User: The target is the ribonuclease P protein component from Alistipes.

Target sequence: MSQIEPATLPKSERLHSLAAVRRLFTDGDSGFVYPFRYNVFIESSTSPSVEVLFSVPKRNHKRANKRNLLRRRTKEAYRLNKSTLSAAAQAKGVSVDISFVYSTKEVLPYKTIANAVSKILAEIALRA

Starting minibinder: MTEREKYKAMLRQYIREARQAMALVRQEYRASGDRSEKAYYNAENKLAILDTLIEEAQALLRQ

Predicted structure:
């Protein structure tokens, strides 16, 4: 699968590389912390980074406003809890790709989502 | 071609490739013969991720 050249992508856009996603599928580890099914791929890198993808399946939440709400809650939880993993990735010289798939029909409150995200990030930091 | 037209062409190609990846996921699941819960949820997870990427690219096309 070919990549779009960086010069053609707006810098403010959050379009994920399909090559990176494919690698996550083939080489990544999977896990589950309710409500998230997650996949993680870790590799040595001279430019350590953490990249994340948040998916809310349409078959569980048909209305786009609900999917956007759940994505926003998950993104905020990630932003507030990412520092430990980012520091570990820098210290160990690795790049970490993570996908979060919200795997319940229930619209969970922020606190529940944030607790799950925090636990997942802690588990991944131990593996790095 | 303008920068806007190049950007939209890139988004359409991205969507085509993501749809091809979804078709491959379905084909691999069918061809495997593995009907366990693990295999099912693995395929469903991949499809959900790819569908999200398509949704996000489609939203960018509308800007």
């Amino acid at each position: 699968m070919s990549q779009i050249e960086p010069a053609t992508l707006p810098k403010s856009e959050r379009l994920h590389s399909l090559a990176a996603v494919r690698r996550l599928f083939t080489d990544g580890d999977s896990g589950f912390v309710y409500p998230f099914r997650y996949n993680v791929f870790i590799e040595s890198s001279t430019s350590p980074s953490v990249e994340v993808l948040f998916s809310v399946p349409k078959r569980n939440h048909k209305r786009a406003n609900k999917r956007n709400l759940l994505r926003r809650r998950t993104k905020e939880a990630y932003r507030l809890n990412k520092s430990t993993l980012s520091a570990a990735a820098q210290a160990k010289g690795v790049s970490v790709d993570i996908s979060f798939v919200y795997s319940t029909k229930e619209v969970l409150p922020y606190k529940t989502i944030a607790n799950a995200v925090s636990k997942i990030l802690a588990e991944i930091a131990l593996r790095a | 071609m303008t920068e806007r037209e190049k950007y939209k062409a890139m988004l359409r190609q991205y969507i085509r490739e993501a749809r091809q990846a979804m078709a491959l996921v379905r084909q691999e699941y069918r061809a495997s013969g593995d009907r366990s819960e693990k295999a099912y949820y693995n395929a469903e997870n991949k499809l959900a991720i790819l569908d999200t990427l398509i949704e996000e690219a489609q939203a960018l096309l509308r800007q």

All structures and binding changes discussed here are computed predictions, not measurements.

Which better describes the binder mutant M10F: stronger than the starting baseline, or weaker?

Expert: Neither; it is predicted to bind equivalently. In the binder's first helix, M10 rests against target I4 and L15. The ring keeps I4 but trades L15 for target E5 and P6, apparently an even exchange. The baseline stays.

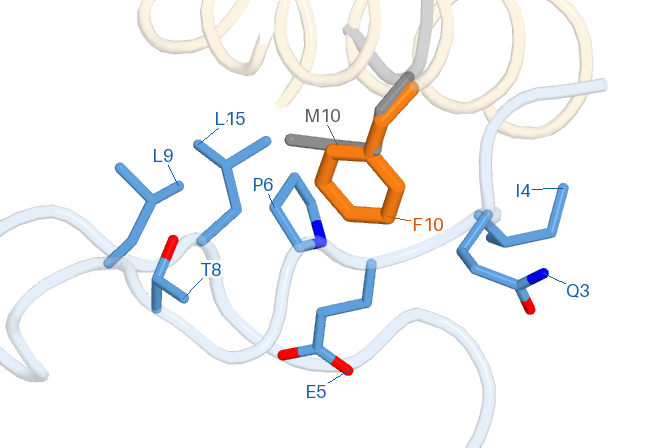
M10F near target I4, E5, P6 and L15, with the old side chain gray, the new one orange and target residues blue. The close-ups each come from a single predicted structure, whose polar contacts are dashed; a bond that most other predictions lack is treated as absent in the text.

User: I need a binder at least as good as the baseline. Does Y41F clear that bar?

Expert: Yes, it is predicted to match the baseline, without replacing it. This second-helix tyrosine only grazes target R37. Phenylalanine, lacking the hydroxyl, makes fuller contact, to no evident benefit.

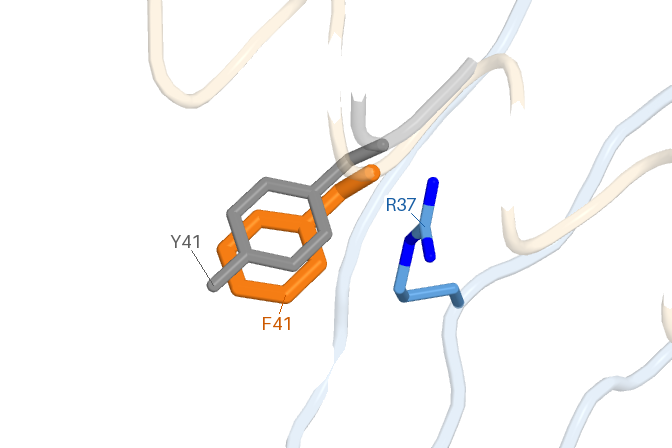
Y41F beside target R37.

User: Evaluate Y7E: better, worse or equivalent?

Expert: Equivalent in the prediction, so Y7 stays. This first-helix tyrosine brushes target E13, while glutamate brushes target K11 and S12. Binder L60 and Q63 also gain contacts with that lysine, without a net advantage.

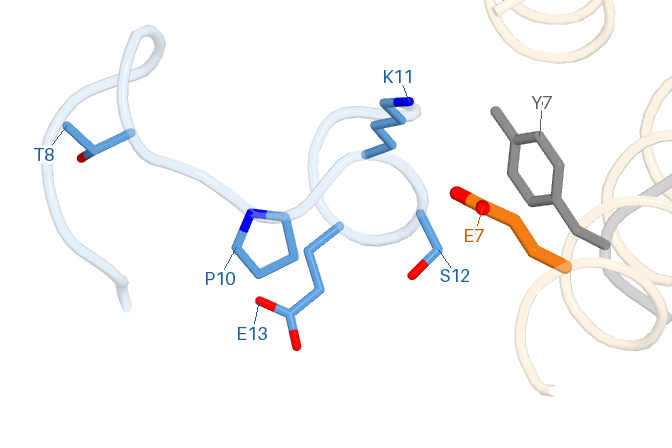
Y7E near target K11, S12 and E13.

User: True or false: A18S with K46L would cost some binding.

Expert: False; predicted binding is retained, and the baseline stands. Serine in the first helix loosens contact with target L18, while leucine in the second lies against target F25, as lysine did. Binder L50 and L53 lose hydrophobic contacts, perhaps offset by gains such as a salt bridge from binder E28 to target R22.

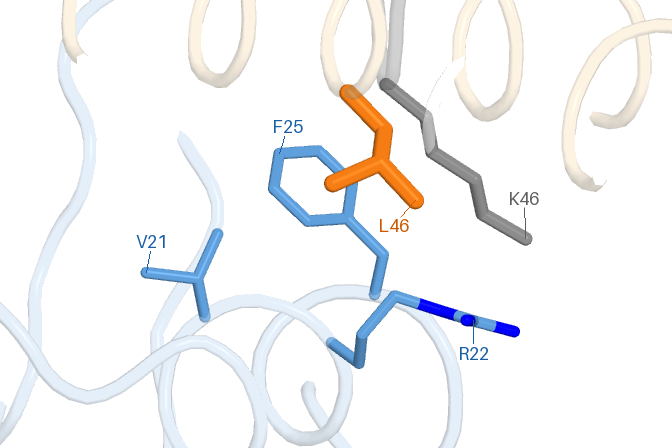
K46L near target V21, R22 and F25.

User: Does N45T improve binding?

Expert: No, it is modelled as roughly neutral and is not kept. In the second helix, N45 touches target R37 and V101. Threonine keeps only V101, suggesting that this R37 contact is dispensable.

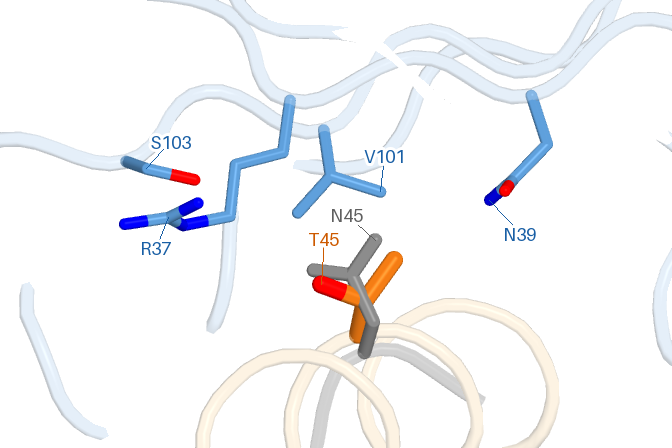
N45T near target R37 and V101.

User: Say whether E56D hurts or helps.

Expert: Neither, by prediction, so E56 remains. This second-helix glutamate skims target H16. Aspartate forms a salt bridge with target R71, but binder E55 loses its own, so the arginine simply changes partners.

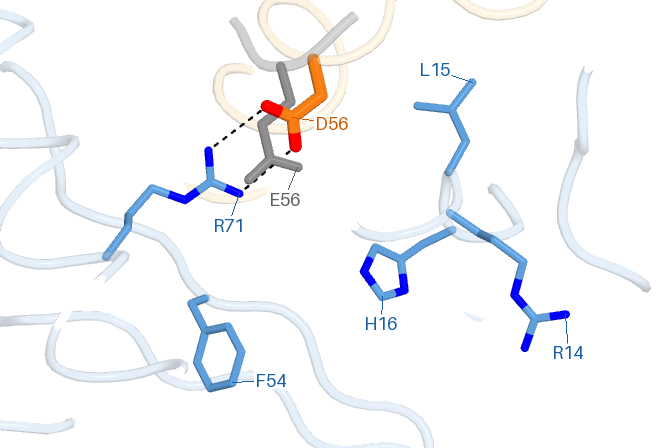
E56D near target H16 and R71.

User: Is E55D stronger or weaker than the baseline?

Expert: Neither; expected binding is equivalent, and E55 stays. From the second helix, glutamate pairs with target R67 and R71, whereas the shorter aspartate pairs with target K58. This basic patch seems to accommodate either acid.

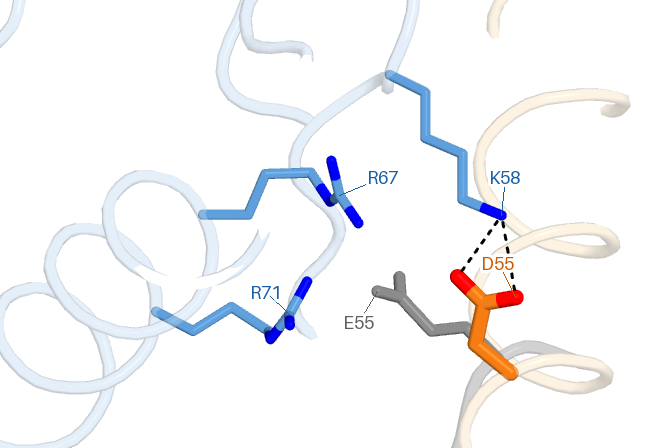
E55D near target K58, R67 and R71.

User: Is A21D with Y41N at least as good as the baseline?

Expert: Yes, it is predicted to surpass it, and becomes the new baseline. In the first helix, A21 has no consistent partner, but aspartate forms a salt bridge with target R22. Binder position 41 grazes target R37 before and after. The new charge pair is a plausible cause, though neither substitution is tested alone.

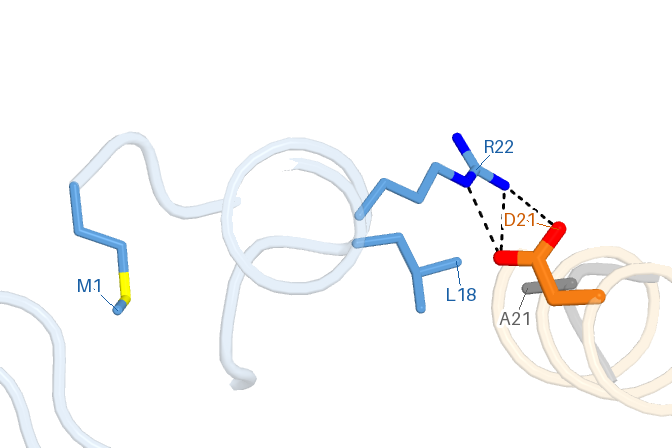
A21D near target L18 and R22.

User: Evaluate N41A with E44D: better, worse or equivalent?

Expert: Equivalent, as computed, so neither second-helix substitution is kept. Alanine skims target R37 as asparagine does, and the shorter acid preserves the salt bridge to target R59.

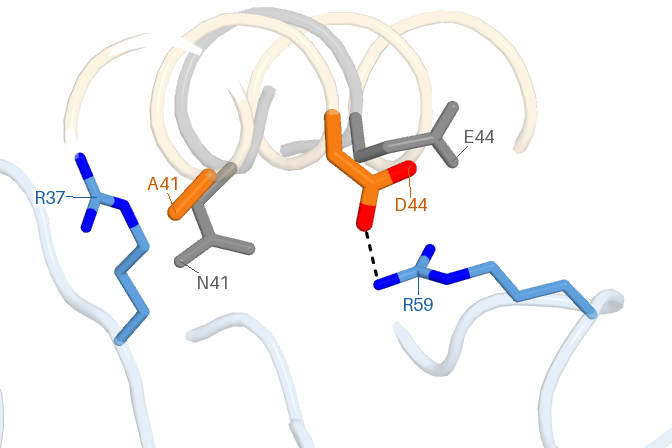
N41A and E44D near target R37 and R59.

User: True or false: A23K would sacrifice some binding.

Expert: False; modelled binding holds. Neither side chain at this first-helix position steadily touches the target, which probably explains the indifference. A23 stays.

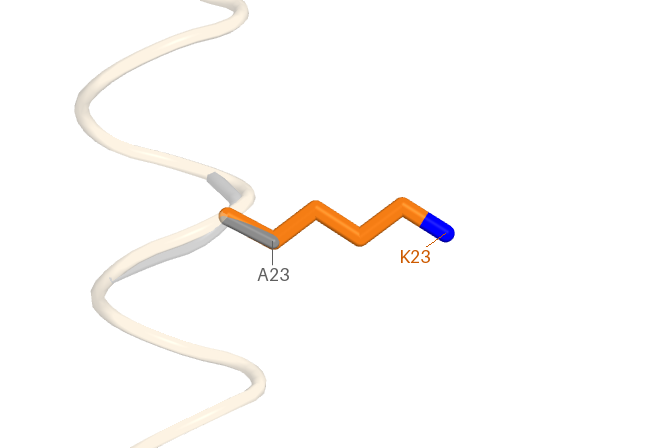
A23K, with no target residue close enough to draw.

User: Does K46D with D51S improve binding?

Expert: No, predicted binding worsens, and both second-helix substitutions are dropped. Aspartate at 46 still touches target F25, but serine gives up the salt bridge from binder D51 to target K58. That loss may be responsible, although K46D could contribute.

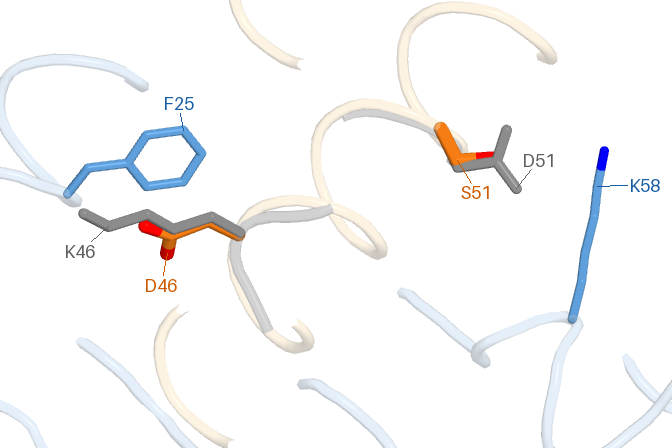
K46D and D51S near target F25 and K58.

User: Say whether K46E hurts or helps.

Expert: It helps in the prediction and joins A21D and Y41N in the baseline. Glutamate keeps the contact with target F25 and adds a salt bridge to target R22, plausibly because it reverses lysine's charge and reaches farther than aspartate. Binder E28 also pairs with R22, while binder D21 loses its bridge but stays in contact. Elsewhere, binder Y7 gains a hydrogen bond to the backbone of target E13, and binder L50 and L53 shed some hydrophobic contact.

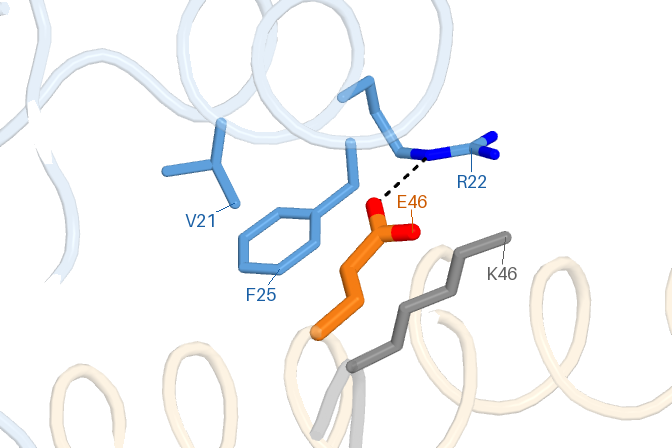
K46E near target V21, R22 and F25.

User: Which describes E17F with A18Q: stronger than the baseline, or weaker?

Expert: Far weaker, by prediction, so the baseline stands. Binder A18 already sits against target L18, which binder E17 only brushes; both larger replacements press on it. Binder Y7 loses its hold on target L9 and E13, and binder L11 leaves target L15, though the second helix gains salt bridges. Added bulk may displace the first helix, but the blame cannot be divided.

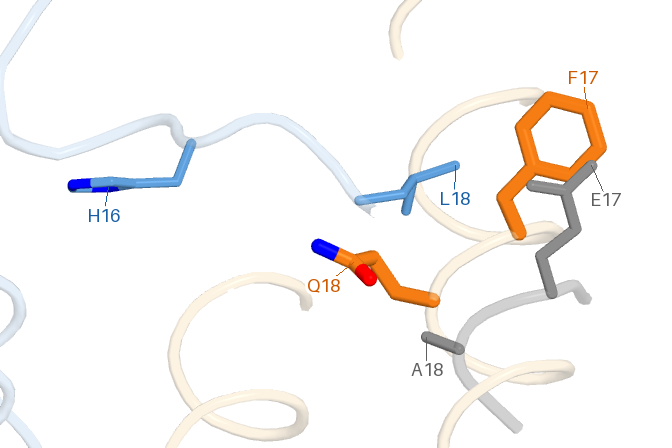
E17F and A18Q near target H16 and L18.

User: I need to match the baseline at least. Does E46V with L60K manage that?

Expert: No, it is predicted to fall short and is discarded. Valine still touches target F25 but cannot form a salt bridge with target R22, although binder D21 regains one. Near the second helix's end, L60 rests on target E13, whereas lysine only skims that stretch. Binder N42 also loses its hydrogen bond to target N39. Either substitution could be costly.

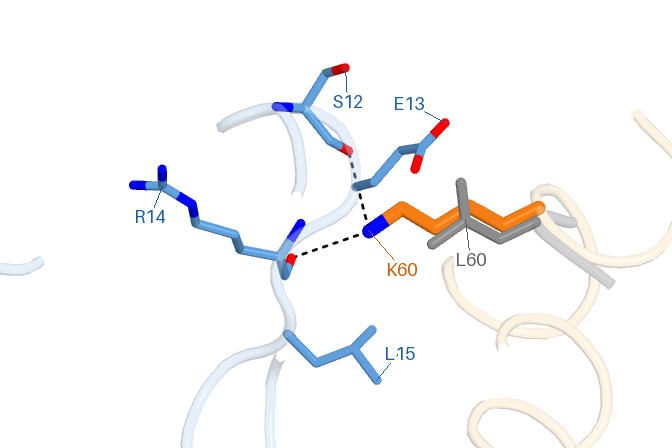
L60K near target S12, E13, R14 and L15.

User: Evaluate E37Y: better, worse or equivalent?

Expert: Equivalent, as modelled, so E37 stays. Neither residue at this second-helix position makes lasting contact with the target, so the ring seems to have nothing to grip.

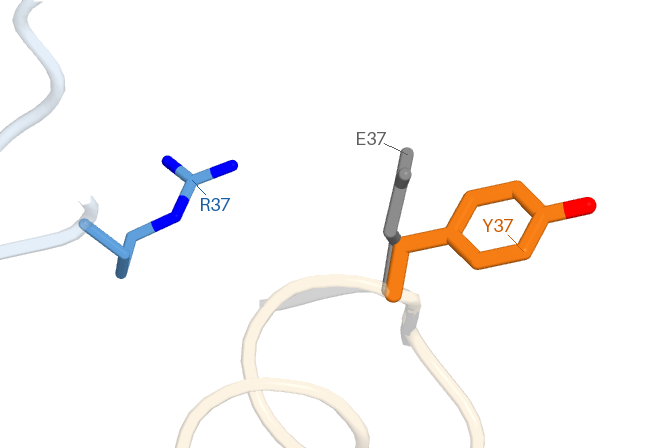
E37Y near target R37.

User: True or false: A18L with E44D would cost some binding.

Expert: True, predicted binding drops, and the pair is not kept. Leucine touches target L18 as alanine does, and either acid pairs with target R59, but binder D21 loses contact with target R22. Since E44D is tolerated alongside N41A, crowding at binder position 18 is the likelier cause.

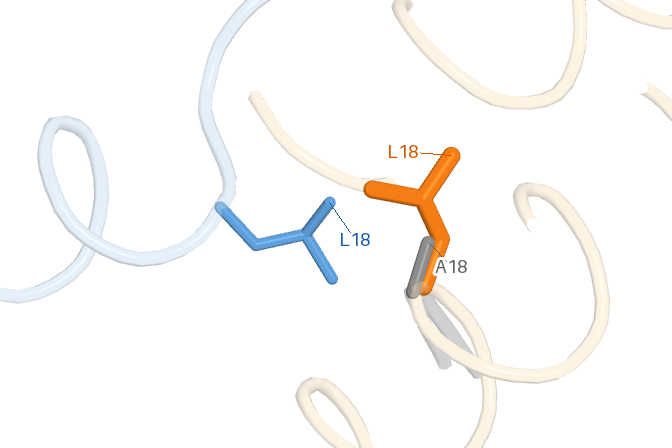
Binder A18L beside target L18.

User: Does Y7R with M10F improve binding?

Expert: No, the predicted effect is roughly neutral, leaving the baseline unchanged. Arginine keeps contact with target L9 and replaces the hydrogen bond to target E13's backbone with a salt bridge to its side chain. Phenylalanine meets target P6 and L9 instead of E5 and L15. Binder L11 and Y14 lose some packing, so gains and losses may cancel.

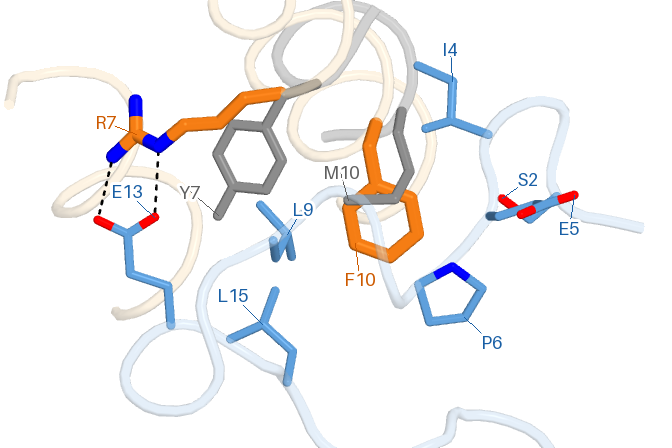
Y7R and M10F near target P6, L9, E13 and L15.

User: Which design is best overall, and what does this target want?

Expert: The design carrying A21D, Y41N and K46E is predicted to bind far better than the start, with a confidently modelled interface.

Final sequence: MTEREKYKAMLRQYIREARQDMALVRQEYRASGDRSEKAYNNAENELAILDTLIEEAQALLRQ

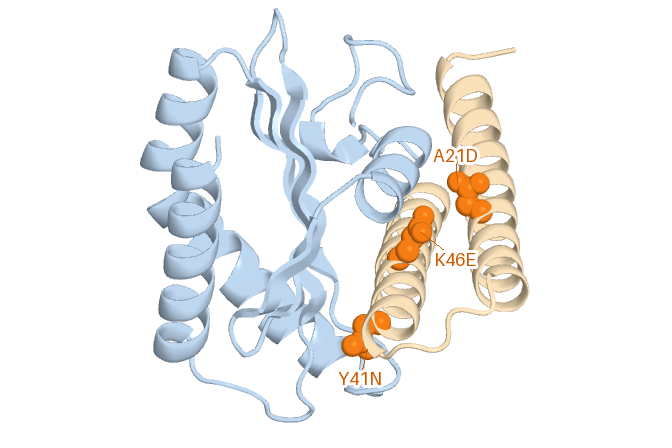
The final complex, with the target pale blue, the binder pale orange and side chains that differ from the start as orange spheres.

The predictions favor a hydrophobic center bordered by acids. Binder I49 nestles against target V21, F25, L53 and V101, while binder T52 and the backbone of A48 hydrogen-bond to target S55. Binder M10, L11 and Y14 cover target L15, and Y14 also bonds to the backbone of target H16. Of these binder residues only M10 is varied, so their importance is inferred from the structure.

Around that center, the favored design places binder D21, E28 and E46 at target R22, binder E44 at target R59, and binder D51 and E55 at target K58, with E55 also reaching target R67. Glutamate at binder position 46 has the clearest support, while either acid appears acceptable at 44 and 55. Binder positions 7, 10, 23, 37, 41, 45 and 56 tolerate the replacements tried.

With the caveat that every predicted loss comes from paired substitutions, the predictions favor keeping binder position 18 small and position 60 hydrophobic. They disfavor adding bulk opposite target L18 or giving up the salt bridges of binder E46 and D51.